Side-chain swaps in an antibody Fv modelled against a DUF1934 protein

The target was a DUF1934 domain-containing protein from Limosilactobacillus gastricus: MVLQQAVTVEVSSLIRQGNQQEEFAFQEPGQLVQMGNQKRYLRYVERQNELETPIQFRFDQDQVILSRHGQLRSTMVFDQHQATISKYPTVYGVIDLTVRTQDLKVTIDWLRGQGEVWIKYQLLNQGQLLGNYQIKLQFKA

The starting binder was an antibody Fv: VH: EVQLVQSGAEVKKPGESLKISCKGSGYTFTNAYIGWVRQMPGKGLEWMGIIKMSDSDTRYSPSFQGQVTISADKSISTAYLQWSSLKASDTAMYYCARSKTDDFEFDFWGQGTLVTVSS VL: DIQMTQSPSSLSASVGDRVTITCRASQSIVIALNWYQQKPGKAPKLLIYAADILESGVPSRFSGSGSGTDFTLTISSLQPEDFATYYCQQVYDYPLTFGQGTKVEVK

In silico complex, binder last:
Amino acid sequence: MVLQQAVTVEVSSLIRQGNQQEEFAFQEPGQLVQMGNQKRYLRYVERQNELETPIQFRFDQDQVILSRHGQLRSTMVFDQHQATISKYPTVYGVIDLTVRTQDLKVTIDWLRGQGEVWIKYQLLNQGQLLGNYQIKLQFKA
Amino acid sequence: EVQLVQSGAEVKKPGESLKISCKGSGYTFTNAYIGWVRQMPGKGLEWMGIIKMSDSDTRYSPSFQGQVTISADKSISTAYLQWSSLKASDTAMYYCARSKTDDFEFDFWGQGTLVTVSS
Amino acid sequence: DIQMTQSPSSLSASVGDRVTITCRASQSIVIALNWYQQKPGKAPKLLIYAADILESGVPSRFSGSGSGTDFTLTISSLQPEDFATYYCQQVYDYPLTFGQGTKVEVK
């Protein structure tokens, strides 16, 4: 059983808010981690200008949990069976965002250290749609 | 603001019972874990056990299994550590600590409860 | 049970020194390791989790490294407020055992 592997992570993000659409793509070194108690993770550091934000995806049976460990820590839970709440910190306080996961595909070959994760979701604030989002991760050892 | 507030210091005699508390505030306790840690005078940290607040699933260190009871009242966001019959060797500082998940990142700690057991 | 062994048990250092504390697990814990700082009369404070991730508000002179069985906490340039006792804790499997501690004292 492979417990920890270095991988190259390719990240693509699509953000649609109102009439605006933004796309981001980048590549980072990362780690694919599997612990014997069924905990499975993809870890990398998102680097933008002088800021480094550790990123962790945890893969549970029916959920994917995205954690960002920057200046302000945030967590999103992606679950196709139910909407979830993210306590999103801003400089002006914590707001509740509803996360509605529209599609969630996780295909990981833990032996070969390669895989693909695709997440399509919406964020809402107090019932108001803020936008539509997609994250695609591709990684290989 | 996340806080864990523990009950006050206790002076007890051997054979007496005791229940100390750890009350959380400033976050949702739904899936949080509260761990209990003993520190004997001049000694290191010892993990005693942990409880998941949502369902009271409880796990003990083998060294403390049967020696203490860990419980919770989620309606008031409070975890408890309890002895039915104290011993002099139970003299220690007791801490509670919180993790939001079963990744067990104990990021907030109570101030500690000093328990002194002497005749 | 997974035993955690810290080295050294104590050390003497001066302000400005590079301090290295090690923690060894009796079996692989992958990256499931936390580091704490404790000052006399105070509760422990989380410094590092997942072996190498700094907790919010922890100065960048602290760093963690390692995976598997061997882990290191490093203080790149010791400050007066860093004289304390440091503990590792494995969080891989129950019981969530601590190392015995490393006391960092003024030289």

The site combined strands bearing V33, M35, K39, Y41, R43 and R58 with a loop bearing H69 and R73. Acidic residues in CDR-H3 of the heavy chain (HC) met R58 and R73, while the light chain (LC) covered V33, M35, R43 and H69. Residues marked HC or LC belong to the binder, unmarked ones belong to the target, and numbering is sequential along each chain. All structures and binding effects came from prediction, not from laboratory measurement.

The first mutant combined LC Y49M and LC S56N. The framework tyrosine had lain against H69 and hydrogen-bonded to it, while the CDR-L2 serine had grazed Q71. Predicted binding was greatly improved, making this the best design so far. LC M49 packed against H69 and R73, LC N56 against R73, and LC E55 gained a salt bridge to R73. A flexible methionine may have fitted this loop better than a rigid ring, although the swaps were not separated.

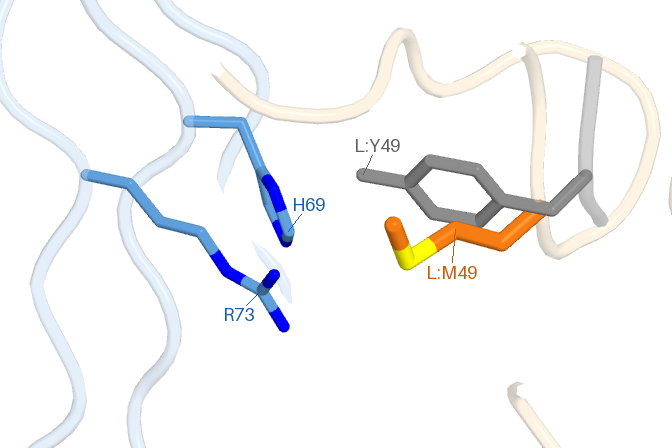
LC Y49M near H69 and R73, with the old side chain gray, the new one orange and target residues blue. Throughout, dashed lines are the polar contacts of just the one model drawn; the discussion ignores those that don't recur across predictions.

HC D103E, LC I31V and LC L54V were tested together. HC D103 had hydrogen-bonded to Y41, formed a salt bridge with R58 and packed against both. LC I31, in CDR-L1, had rested on V33, M35 and R43, and LC L54 had brushed H69. The mutant ranked far lower, with no reliable pose. Though chemically mild, the swaps may have overextended the carboxylate or loosened the packing.

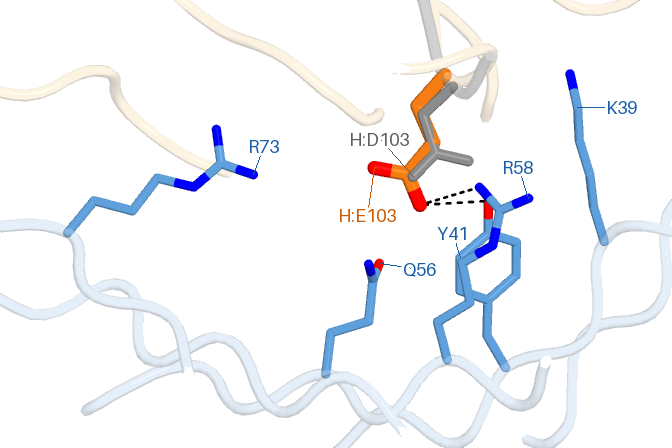
HC D103E with K39, Y41, Q56, R58 and R73.

HC D103Y and LC I31P again replaced the partner of Y41 and R58 and the side chain over V33 and M35. Predicted binding was sharply reduced, and the model could not place the Fv with confidence. Tyrosine lacks the charge to pair with R58, and proline could have distorted CDR-L1.

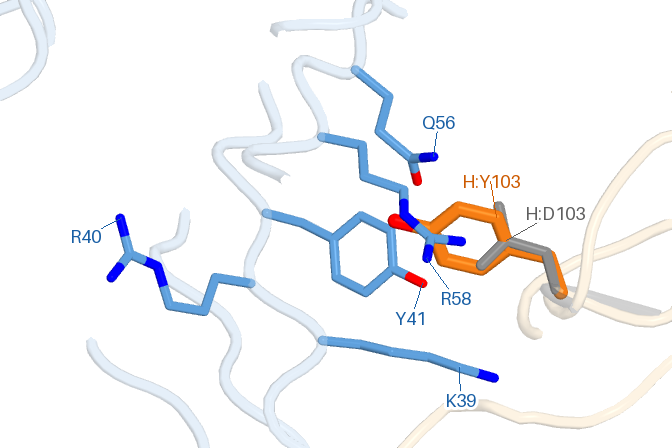
HC D103Y, overlaid on the earlier pose, with K39, R40, Y41, Q56 and R58.

The next mutant paired HC E105Y, at a glutamate by then only skimming R73, with LC M49Y, at the methionine against H69 and R73. It was a poorer predicted binder. HC Y105 barely reached Q56, while LC Y49 packed on H69 and hydrogen-bonded to H69 and R73. Those bonds did not rescue it, perhaps because methionine fitted better or because an acid near R73 had been removed.

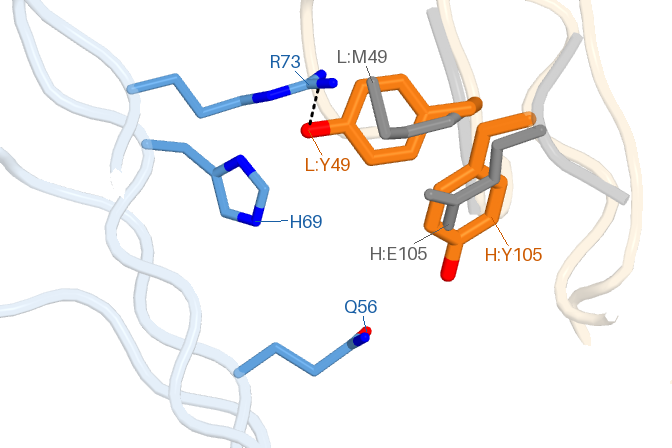
LC M49Y and HC E105Y with Q56, H69 and R73.

LC I31T altered the contact with V33, M35 and R43, and LC N56L the contact with R73. This pair ranked much lower and gave no dependable complex. Threonine keeps the branching of isoleucine but is smaller and polar, so it may have covered the hydrophobic patch poorly; the leucine could also have contributed.

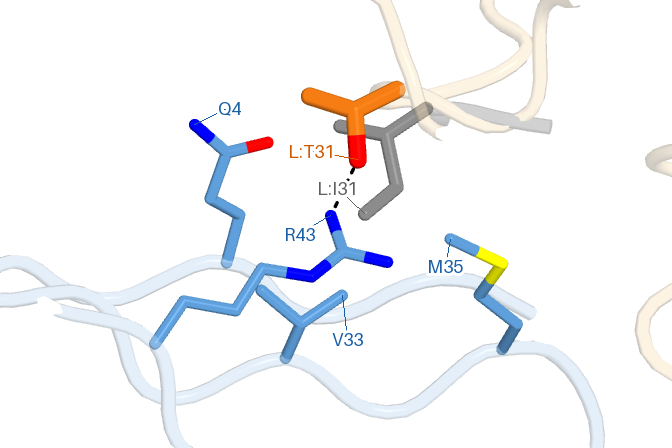
LC I31T with Q4, V33, M35 and R43.

HC D103I and HC E105Y were combined with LC A50L. The aspartate had engaged Y41 and R58, the glutamate had lightly touched R73, and the alanine backbone had hydrogen-bonded to R43. Predicted binding fell steeply, leaving the pose uncertain. Removing acids from a basic surface was a plausible cause, as was crowding by leucine near R43.

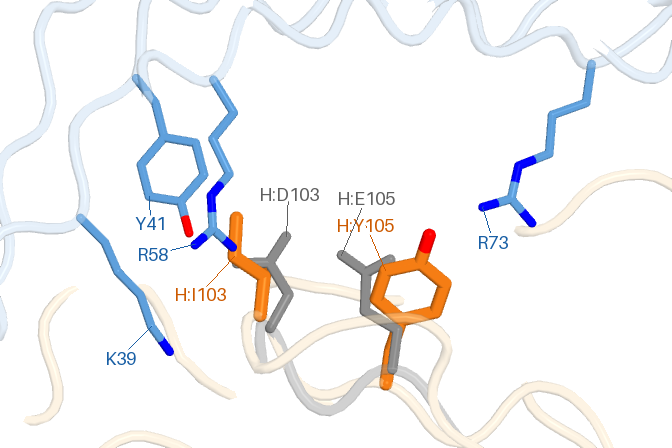
HC D103I and HC E105Y, superposed on the earlier pose, with K39, Y41, R58 and R73.

LC M49Y returned alongside LC I53D. Both old side chains had packed on H69, the methionine also on R73. The result was a far poorer predicted binder without a settled pose. Since tyrosine had allowed docking before, suspicion fell on the aspartate, which put a charge at a nonpolar contact.

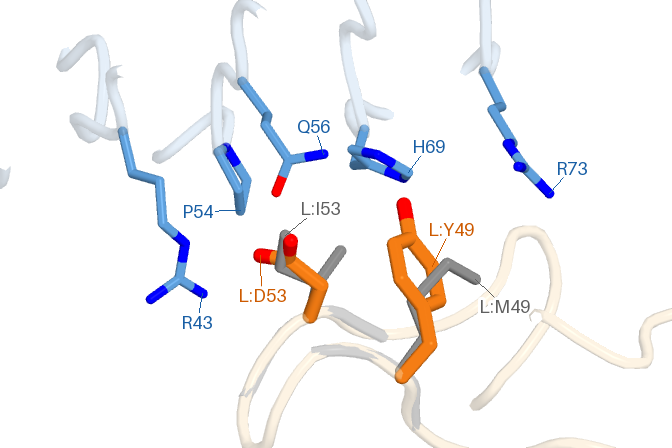
LC I53D and LC M49Y, laid over the earlier pose, with R43, P54, Q56, H69 and R73.

HC T28S changed a CDR-H1 residue with no regular target contact, while LC N56S restored serine where asparagine had leaned on R73. The mutant ranked higher and became the best design so far. HC S28 stayed clear of the target, but LC S56 hydrogen-bonded to the Q71 backbone. LC I53 gained packing on P54, and HC D103 lost its packing on R58. The new hydrogen bond may have helped, and the dispensability of asparagine pointed to LC M49 as the likelier source of the earlier gain.

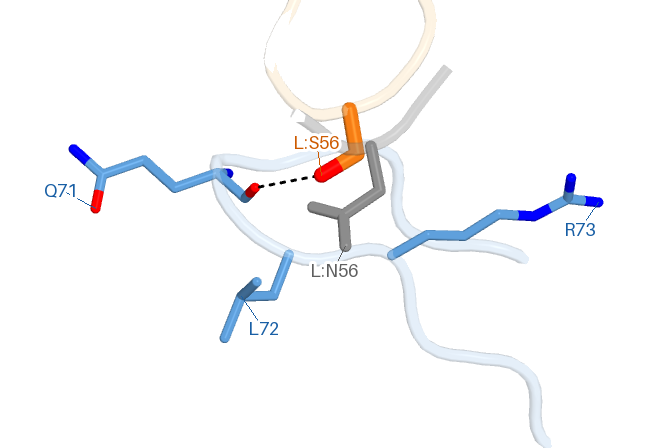
LC N56S with Q71, L72 and R73.

LC V30I and LC Y92E, the latter in CDR-L3, changed residues flanking M35; the valine had also touched L3 and Q4. Predicted binding was reduced. LC I30 kept Q4 and M35 but not L3, and LC E92 traded M35 packing for a hydrogen bond to the G36 backbone. LC A32 also left M35, and LC S67 lost a hydrogen bond to Q4. Thinner cover over M35 probably outweighed the new bond.

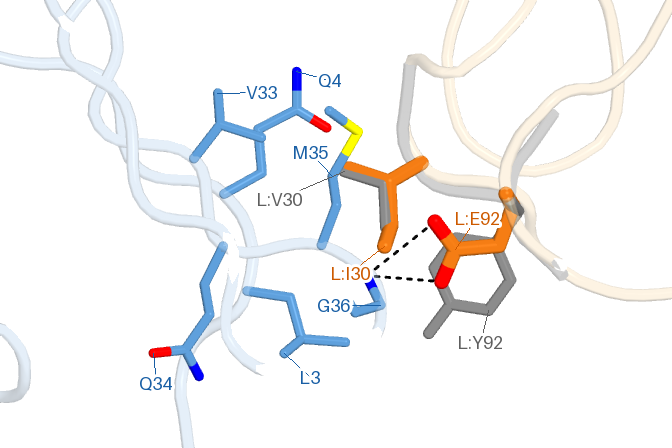
LC V30I and LC Y92E with L3, Q4, V33, Q34, M35 and G36.

HC T101Y enlarged a CDR-H3 residue lacking steady contacts, and LC V30M lengthened the side chain against L3, Q4 and M35. The mutant ranked far lower, and its placement was unreliable. Either larger residue might have been hard to accommodate.

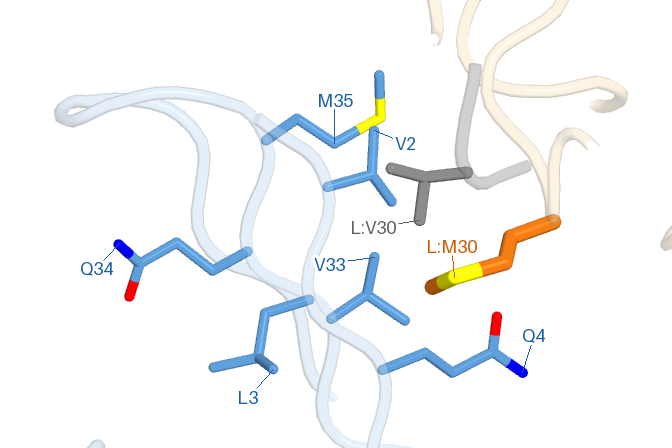
LC V30M with V2, L3, Q4, V33, Q34 and M35.

HC D102S was joined to LC I53D. The old aspartate had formed a salt bridge with R58 and a backbone hydrogen bond to K39, and the isoleucine had packed on P54 and H69. Predicted binding was greatly reduced, with no credible pose. Serine could not keep the salt bridge, but LC I53D had already accompanied a similar loss and might have sufficed.

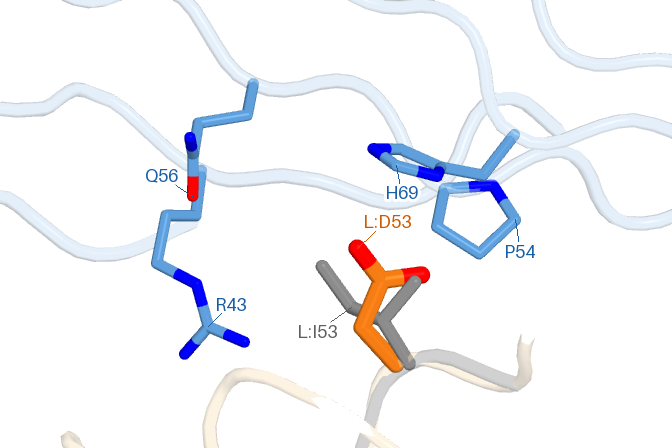
LC I53D, overlaid on the earlier pose, with R43, P54, Q56 and H69.

LC V30L, LC I31D and LC M49Q replaced side chains lying, respectively, on L3, Q4 and M35, on V33 and R43, and on H69. This was a much poorer predicted binder that did not dock convincingly. Aspartate might have paired with R43, yet the loss of hydrophobic surface across these positions presumably mattered more.

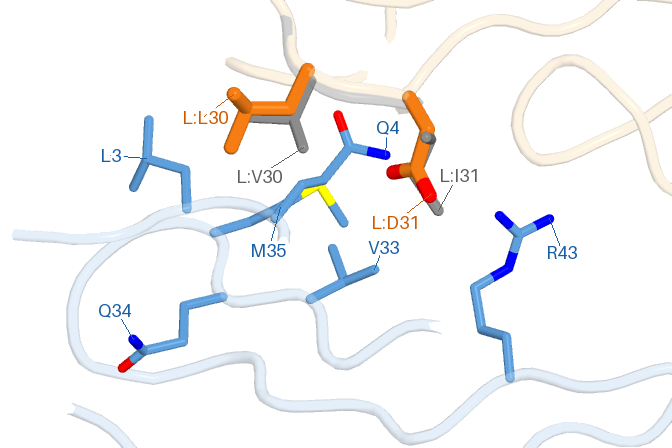
LC V30L and LC I31D, superposed on the earlier pose, with L3, Q4, V33, Q34, M35 and R43.

LC I29R changed a residue at the fringe of M35, and LC D52S the salt-bridge partner of R43. The pair ranked far lower and yielded no trustworthy structure. Both swaps made the binder more positive, which probably suited this arginine-rich site badly.

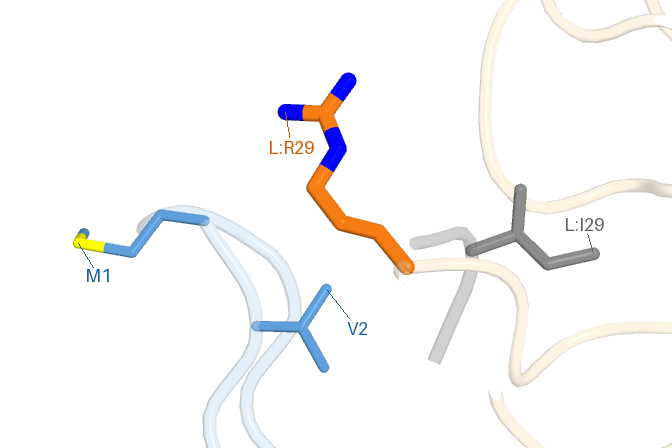
LC I29R with M1 and V2.

HC D102G and LC Y92N replaced the aspartate engaging K39 and R58 and the ring resting on M35. Predicted binding dropped heavily, and no clear pose emerged. Losing the charge, loosening CDR-H3 with glycine or uncovering M35 could each have been responsible.

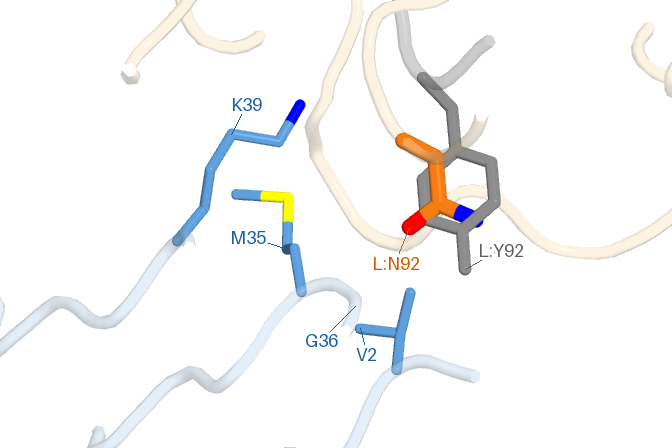
LC Y92N with V2, M35, G36 and K39.

Another mutant carried HC A32D, HC K100E and LC I29T. Neither HC residue had made steady contact, and the isoleucine had only grazed M35. Predicted binding was improved, and this became the best design so far. HC E100 hydrogen-bonded to T75, while HC D32 remained out of contact and LC T29 stayed marginal. HC D107 gained a salt bridge to R73, LC Y92 bonded to the G36 backbone, and LC S56 switched from the backbone of Q71 to that of G70. Added negative charge plausibly complemented the site, though no swap was isolated.

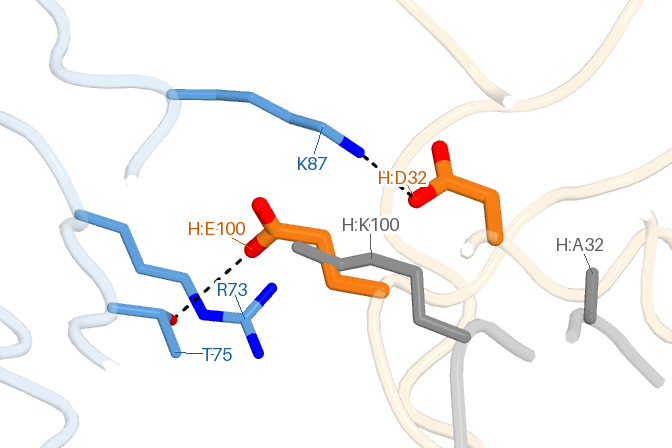
HC K100E and HC A32D with R73, T75 and K87.

HC G26S and HC R98K, both without lasting target contacts, accompanied HC E105Q, at a glutamate then salt-bridged to R73. Predicted binding was essentially unchanged, and the swaps were not kept. HC S26 and HC K98 stayed out of contact, HC Q105 just brushed H69 and R73, and HC D102 gained a salt bridge to K39. That gain, or HC D107 beside R73, may have offset the lost pairing.

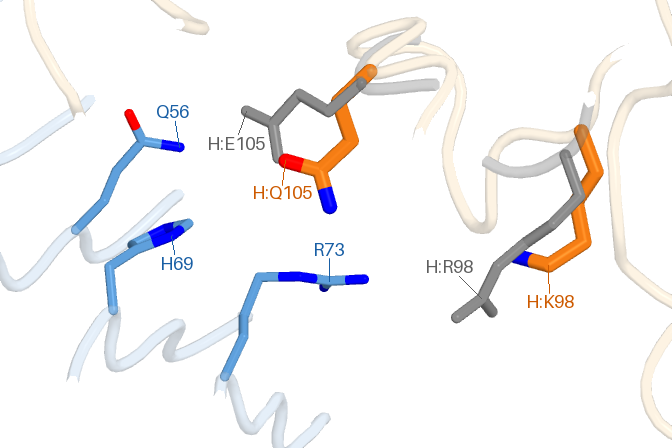
HC E105Q and HC R98K with Q56, H69 and R73.

The best design overall therefore carried HC T28S, HC A32D, HC K100E, LC I29T and LC Y49M. It ranked far higher than the start and had a confidently predicted interface.

Its sequence was: VH: EVQLVQSGAEVKKPGESLKISCKGSGYSFTNDYIGWVRQMPGKGLEWMGIIKMSDSDTRYSPSFQGQVTISADKSISTAYLQWSSLKASDTAMYYCARSETDDFEFDFWGQGTLVTVSS VL: DIQMTQSPSSLSASVGDRVTITCRASQSTVIALNWYQQKPGKAPKLLIMAADILESGVPSRFSGSGSGTDFTLTISSLQPEDFATYYCQQVYDYPLTFGQGTKVEVK

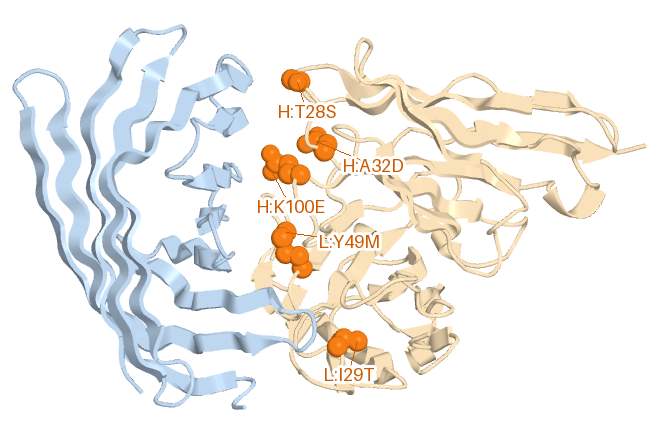
The whole final complex, with the target pale blue, the binder pale orange and side chains differing from the start as orange spheres.

The predictions favored acidic side chains facing the target's basic residues: HC D102 and HC D103 at R58, LC D52 at R43 and HC D107 at R73, with HC E100 reaching T75. The charge of HC E105 appeared less essential. They also favored hydrophobic cover, from LC V30, LC A32 and LC Y92 around M35, LC I31 on V33, and LC M49 and LC I53 at H69, with the small polar LC S56 bonding to the adjacent loop backbone. Because swaps always came in groups, these assignments remained inferences. The changes to avoid, by the same predictions, were replacing the aspartates at R58 and R43, enlarging LC V30, shrinking LC I31 or LC Y92, and putting polar or charged groups into the hydrophobic contacts.